# A nanobody against the SixA phosphatase, swap by swap

The target is SixA, a putative phosphohistidine phosphatase from Elusimicrobium minutum. Every structure and binding effect here is predicted by computation, not measured.

Target sequence: MIYNLNMTSIIFMRHSYALDALESGAKTDAGRVLSTKGITAAEQASKALELRGVKPVKILSSTLKRAIQTAEITSKHFNVPVKQNIELNGGLPTTKYWQFIKENSVENKTIIVISHNPDISVLISALANEHISLAPAEFAVISFEENFSKAILEPIVKEDLNDVR

Starting nanobody: QVQLQESGGGLVQAGGSLRLSCAASGTTFSFFRMGWYRQAPGKERELVASIASDGSTNYADSVKGRFTISRDNAKNTVYLQMNSLKPEDTAVYYCAVARRIGRDSDDYELYWGQGTQVTVSS

Computed backbone of the complex, before any changes:
């Protein structure tokens, strides 16, 4: 099955394209917001997940504006709650980052985690035992056997941004 | 250590012109975006103009057509030409530079200068 409806699964998504520093008017890195391209890419990623038949029960985001905006776009597609978590802001050791995500997963259900590079790509690479580098708004779907004993990476599927109409 | 030094501020009559300069030192700035913010008394610091390493620019609506940002990468210097100055342009002007922490990072390094006062009298 491409989507494991009877397994715990996590969709790992890098937040979408944000305006660069000194472009958005934000005084800090934390205040950068999504660009127009970023809004479009987040909508396309959400549609791609929806078309794959993904049924998430909640979304975890970082507290940074660019991740919150990505999560709100995604939440609109799936009509599920968003919880903001400072633990997803980046900078934690990978083991603590993963432990936080595991603790917030729902047995035999799917959650979406919206977070930041490099932390999110490092984690999914370690879980899948292969090199994975997410672009903004890209996601990886990982299903887990009991007690997170084995990670199963689903094929990565991206929407072509040029198909946005 | 990254250091930014603004110069060119001062007192000018309304309708006049000033040119601000910001010299950056301590590293290579060819990949940095450089820019100017300002802060008037009792107000929040706001973006005035920025210029990317490729020369593309961004301006606040309140200064479009009056201010011009430019950079000299060989000198690690960013300039702000301010024409048709108004009393509302009175503020401390801050130089800022930013770059992405790493090629695949979502985070930026952001550095500020100490500021230079611009006062536009009526």
């Amino acid at each position: 099955m491409i989507y494991n409806l009877n397994m715990t699964s996590i969709i790992f998504m890098r937040h979408s394209y944000a305006l660069d520093a000194l472009e958005s008017g934000a005084k800090t890195d934390a205040g950068r917001v999504l660009s127009t391209k970023g809004i479009t890419a987040a909508e396309q990623a959400s549609k791609a997940l929806e078309l794959r038949g993904v049924k998430p029960v909640k979304i975890l985001s970082s507290t940074l504006k660019r991740a919150i905006q990505t999560a709100e776009i995604t939440s609109k597609h799936f009509n599920v709650p968003v919880k903001q978590n400072i633990e997803l802001n980046g900078g934690l050791p990978t083991t603590k980052y993963w432990q936080f995500i595991k603790e917030n997963s729902v047995e035999n259900k799917t959650i979406i985690v919206i977070s930041h590079n490099p932390d999110i790509s490092v984690l999914i690479s370690a879980l899948a035992n292969e090199h994975i580098s997410l672009a903004p708004a890209e996601f990886a779907v990982i299903s887990f056997e009991e007690n997170f004993s084995k990670a199963i990476l689903e094929p990565i599927v991206k929407e072509d941004l040029n198909d946005v109409r | 250590q990254v250091q930014l030094q603004e110069s060119g501020g001062g007192l000018v009559q309304a309708g006049g012109s000033l040119r601000l300069s910001c010299a950056a030192s301590g590293t290579t700035f060819s990949f940095f975006r450089m820019g100017w913010y300002r802060q008037a008394p009792g107000k929040e610091r706001e973006l005035v103009a920025s210029i990317a390493s490729d020369g593309s620019t961004n301006y606040a609506d309140s200064v479009k057509g009056r201010f011009t940002i430019s950079r000299d990468n060989a000198k690690n210097t960013v300039y702000l030409q301010m024409n048709s100055l108004k009393p509302e342009d009175t503020a401390v002007y801050y130089c800022a530079v930013a770059r992405r922490i790493g090629r695949d990072s979502d985070d930026y390094e952001l550095y500020w200068g100490q500021g230079t006062q611009v006062t536009v009298s009526s």

Numbering runs sequentially along each chain, not by an antibody scheme.

The starting design meets two neighbouring patches. Its Y37, L47, S50, A96, A98 and L110 surround the target's helical L22, while its R33 pairs with the target's D20. In CDR3, D106 reaches among the target's R14, H15, R32, R66, H116 and N117. Each variant is built on the running best, initially this design, and swaps always name binder residues.

## 1. D107W

With D107W, the modelled interface improves. The aspartate forms a salt bridge with the target's R66 but lies near its like-charged D29. Tryptophan instead packs against the target's D29, L64 and N89, and binder L110 gains contact with target T28. Broader packing and less repulsion probably outweigh the lost bridge. This becomes the running best.

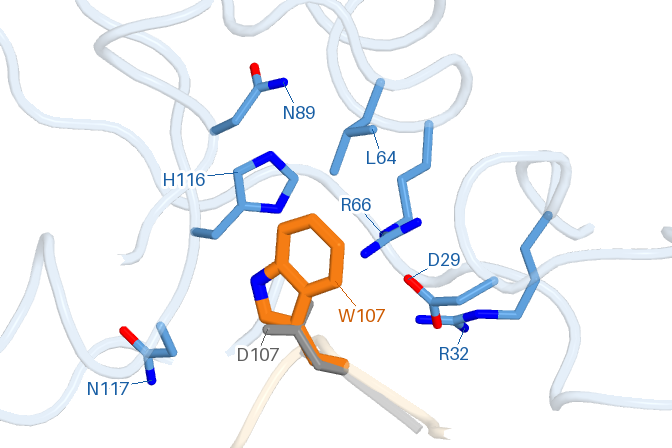
D107W, with the old side chain gray, the new one orange, and target residues including D29, L64, R66 and N89 blue. Throughout, dashed lines are the polar contacts of just the one model drawn; a bond that most other predictions lack is treated as absent in the text.

## 2. G35Q + L110P

G35Q + L110P makes the modelled interface deteriorate sharply. Beforehand, G35 grazes the target's L22, and L110 rests on its L22 and T28; afterwards, no reliable pose emerges. Glutamine may crowd the site or proline may distort CDR3, but their effects cannot be separated.

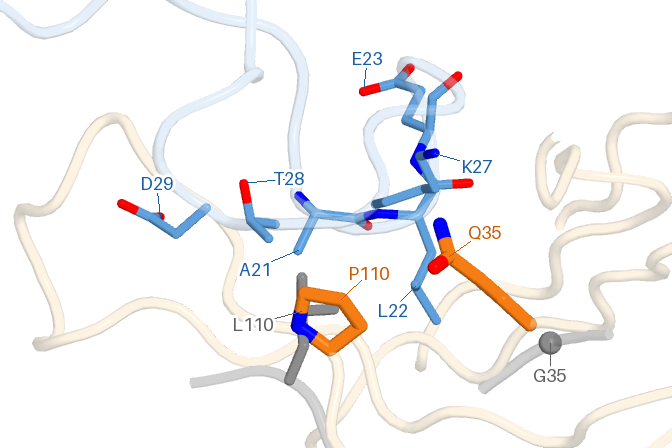
G35Q + L110P laid onto the earlier design's pose, near target L22 and T28.

## 3. L110A

The modelled interface deteriorates with L110A alone, and the binder's placement becomes uncertain. Alanine is probably too short to replace leucine's packing against the target's L22 and T28.

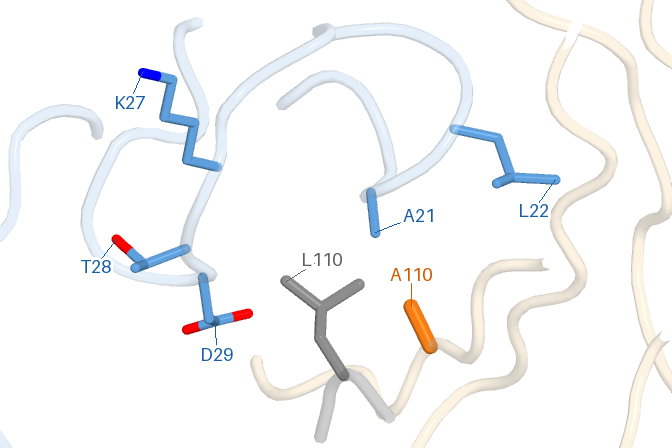
L110A, with target L22 and T28.

## 4. D104E

D104E leaves the modelled interface essentially unchanged. Here the aspartate has a salt bridge with the target's R14 and hydrogen bonds to its N117 and S133. The longer glutamate loses the bridge but still bonds to S133 and, through its backbone, to N117, suggesting the bridge is dispensable. The running best keeps D104.

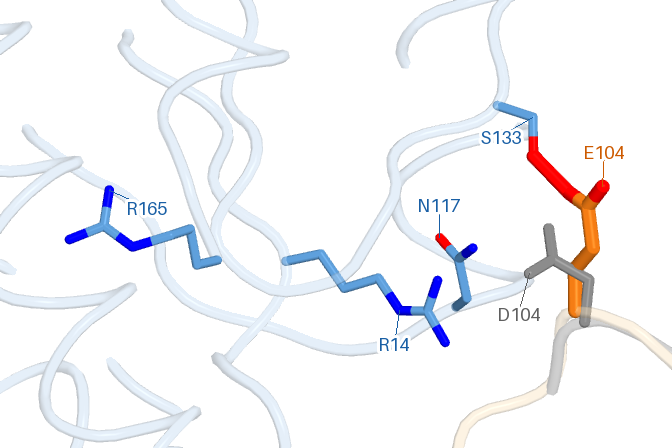
D104E, with target R14, N117 and S133.

## 5. A98S + L110I

Under A98S + L110I, the modelled interface improves. Position 98 trades packing on the target's A21 and L22 for a hydrogen bond to its D20, a natural partner for a hydroxyl. Position 110 stays hydrophobic and keeps target T28, shifting from L22 to A21. Binder R33 gains a salt bridge with target E23, while binder Y108 loses its bond to D20. Either swap could be responsible, and both enter the running best.

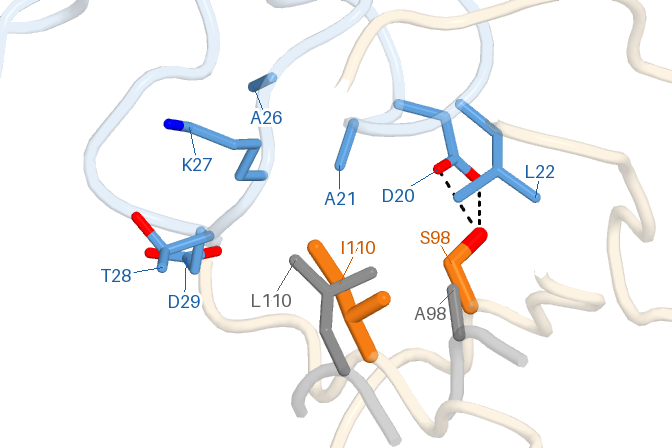
A98S + L110I, with target D20, A21, L22 and T28.

## 6. I110S

I110S brings a large deterioration in the modelled interface. Isoleucine lies against the target's A21 and T28, whereas the serine variant finds no dependable pose. Together with the alanine result, this suggests that position 110 needs nonpolar bulk.

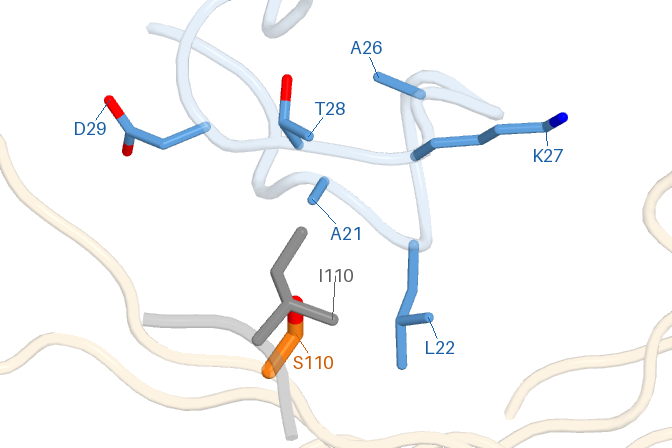
I110S, with target A21 and T28.

## 7. N58L + Y108H

For N58L + Y108H, the modelled interface improves greatly. In CDR2, leucine replaces a hydrogen bond to the backbone of target E23 with packing on that residue. Histidine preserves tyrosine's packing on the target's D20 and R32 and its backbone bond to D29, while adding hydrogen bonds to D20 and R32. Its ring can both donate and accept, which may suit this acid and base pair. Some packing by binder R33 and W107 disappears. The swaps join the running best together, their separate contributions unknown.

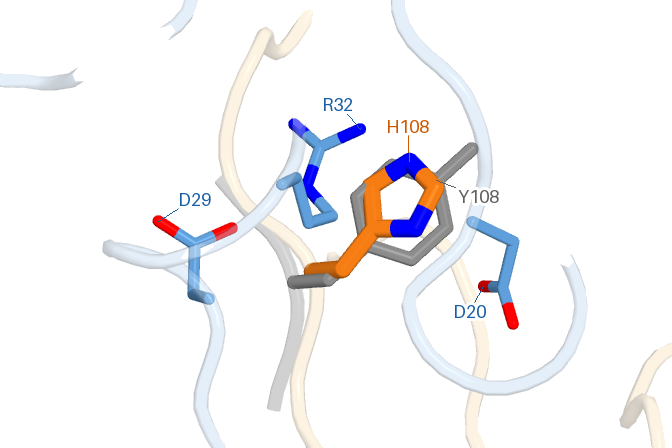
Y108H, with target D20, D29 and R32.

## 8. R33Y + S98R

The modelled interface deteriorates badly with R33Y + S98R, leaving no trustworthy pose. Tyrosine cannot reproduce R33's salt bridge with the target's E23. Arginine might seem a good partner for target D20, but may not fit where the small serine bonds to it. Either swap could do the damage.

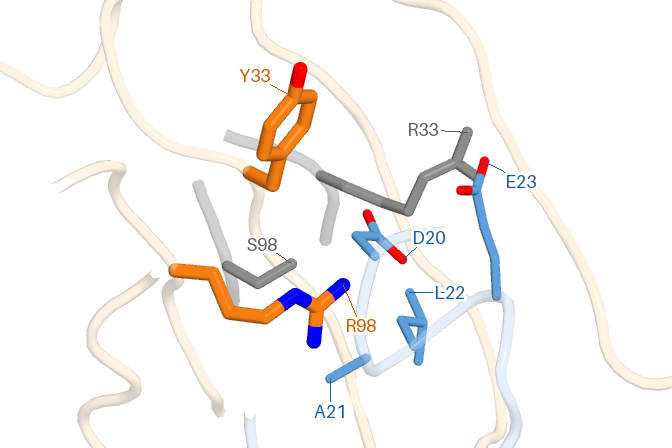
R33Y + S98R, with target D20, L22 and E23.

## 9. S50I + I110L

After S50I + I110L, the modelled interface deteriorates markedly. Isoleucine at 50 packs on the target's L22 and E23 but lacks the hydroxyl that bonds to L22's backbone. Binder Y37 switches its backbone partners from target A21 and A26 to L22. Leucine at 110 still touches target A21 and T28, so suspicion falls on position 50, though this pair cannot prove it.

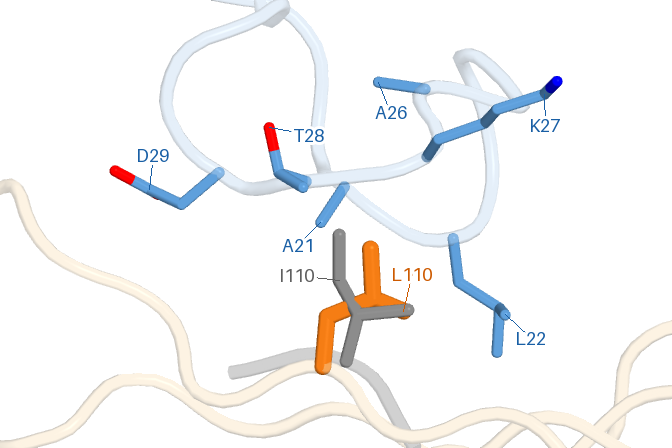
I110L, with target A21 and T28.

## 10. D104S

D104S causes the modelled interface to deteriorate. In the running best, D104 now bonds only through its backbone to the target's N117, and serine does the same, so the contacts do not explain the loss. Since glutamate was tolerated earlier, negative charge near the target's R14 may help.

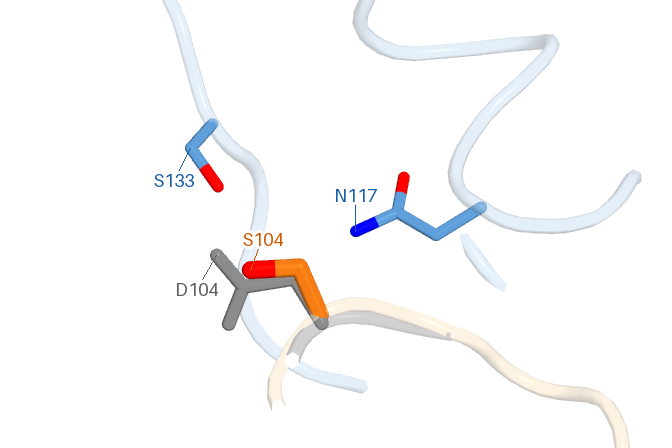
D104S, with target N117 and S133.

## 11. D104Y + I110Y

A steep deterioration of the modelled interface follows D104Y + I110Y. Y104 loses the backbone bond to the target's N117 and only brushes R14, N117 and P118. Y110 keeps the packing on target A21 and T28, reaches D29 and bonds to A21's backbone. These additions do not rescue the pair; the lost charge at 104 or either bulky ring may be at fault.

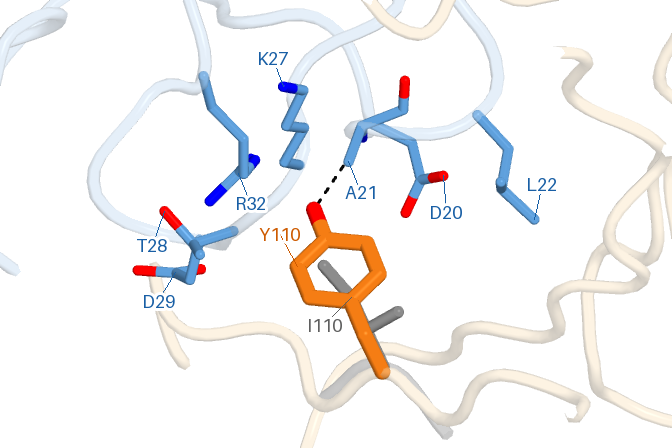
I110Y, with target A21, T28 and D29.

## 12. S98G + I110H

With S98G + I110H, the modelled interface deteriorates heavily, and no convincing pose remains. Glycine removes the hydroxyl that bonds to the target's D20, while histidine puts a polar ring where isoleucine meets its A21 and T28. Both are plausible causes.

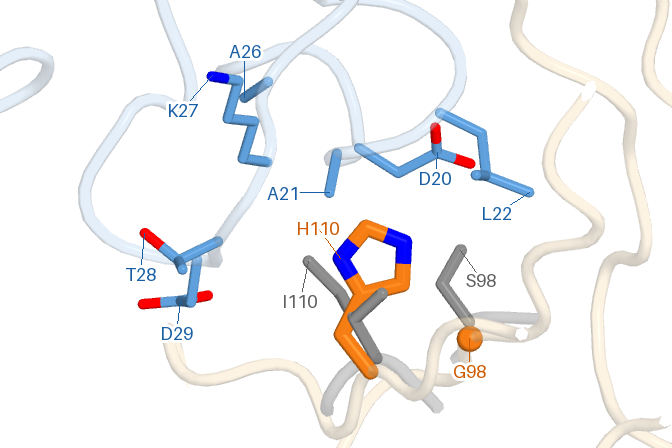
S98G + I110H, with target D20, A21 and T28.

## 13. M34F + R99Y

M34F + R99Y sends the modelled interface into a marked deterioration. The original residues scarcely reach the target's L22 and D20, respectively, and neither replacement makes a lasting contact. Yet binder Y37 and S50 lose their bonds to the backbone of target A21 and L22. The effect is probably indirect, perhaps through reshaped binder loops.

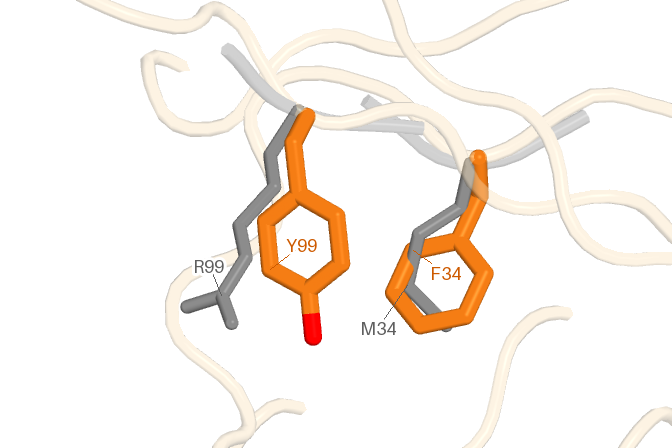
M34F + R99Y, with the old binder laid onto the new pose and no target residue close enough to draw.

## 14. S50Y

The modelled interface deteriorates strongly on making S50Y. Tyrosine spreads over the target's D20, L22 and E23 but gives up serine's bond to L22's backbone. Binder R33 leaves L22 and E23 and pairs with D20 instead. This single swap supports the idea that position 50 needs a small hydrogen-bonding side chain.

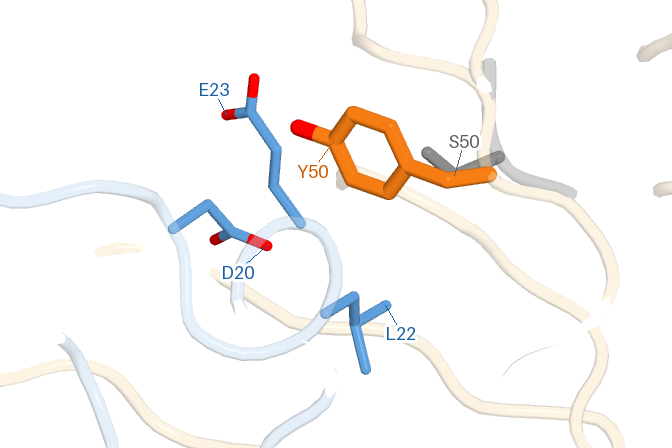
S50Y, with target D20, L22 and E23.

## 15. V97F

V97F produces a severe deterioration in the modelled interface. Both side chains make only glancing contact with the target's L22, but binder L47 and A96 now lose their packing on it, and Y37 leaves target G25. New contacts from binder W107 and I110 do not compensate. The larger ring probably disturbs the surface that cradles L22.

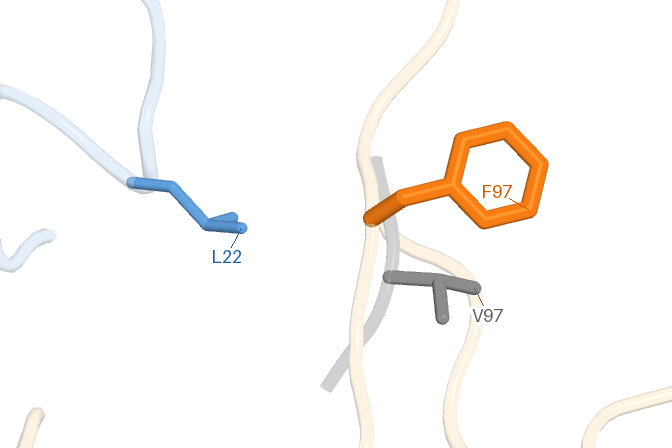
V97F, with target L22.

## 16. D106S

With D106S, the modelled interface deteriorates drastically, and the pose can no longer be predicted with confidence. The aspartate forms a salt bridge with the target's R14 and a hydrogen bond to H15, while its backbone bonds to R32, R66 and N117. Serine, shorter and neutral, probably cannot anchor the loop in this basic pocket.

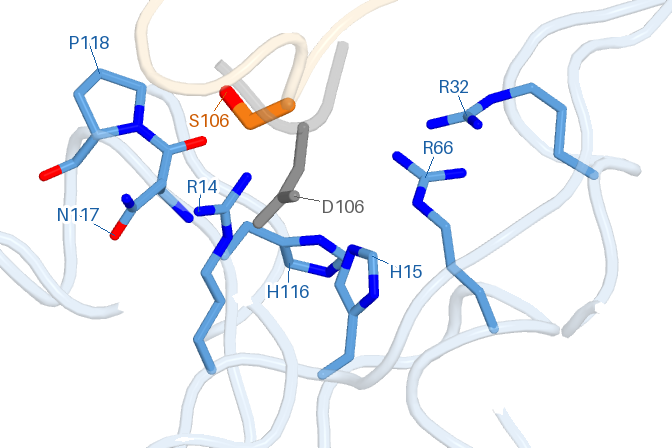
D106S laid onto the earlier design's pose, with target R14, H15, R32, R66 and N117.

## What the target wants

The best design overall is variant 7, carrying N58L + A98S + D107W + Y108H + L110I. Its interface is confidently predicted and greatly improved over the start.

Final nanobody: QVQLQESGGGLVQAGGSLRLSCAASGTTFSFFRMGWYRQAPGKERELVASIASDGSTLYADSVKGRFTISRDNAKNTVYLQMNSLKPEDTAVYYCAVSRRIGRDSDWHEIYWGQGTQVTVSS

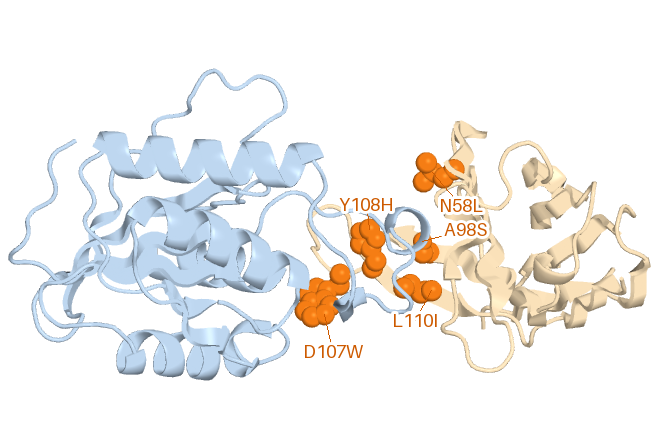
The final complex, with the target pale blue, the binder pale orange and side chains that differ from the start as orange spheres.

At the target's basic pocket, the predictions favor aspartate at binder position 106, an acid at 104, and tryptophan at 107 against target D29, L64 and N89. Around the target's L22, they favor a small hydroxyl at binder position 50 and a branched hydrophobic residue at 110, with Y37, L47 and A96 left in place.

The favored design also sets binder S98 and H108 against target D20, and R33 and L58 against target E23, although these positions were only tested in paired swaps.

The predictions argue against shrinking position 110, putting serine at 104 or 106, and adding bulk at 50 or 97. Even residues that hardly touch the target deserve care, since they may hold the contacting ones in position.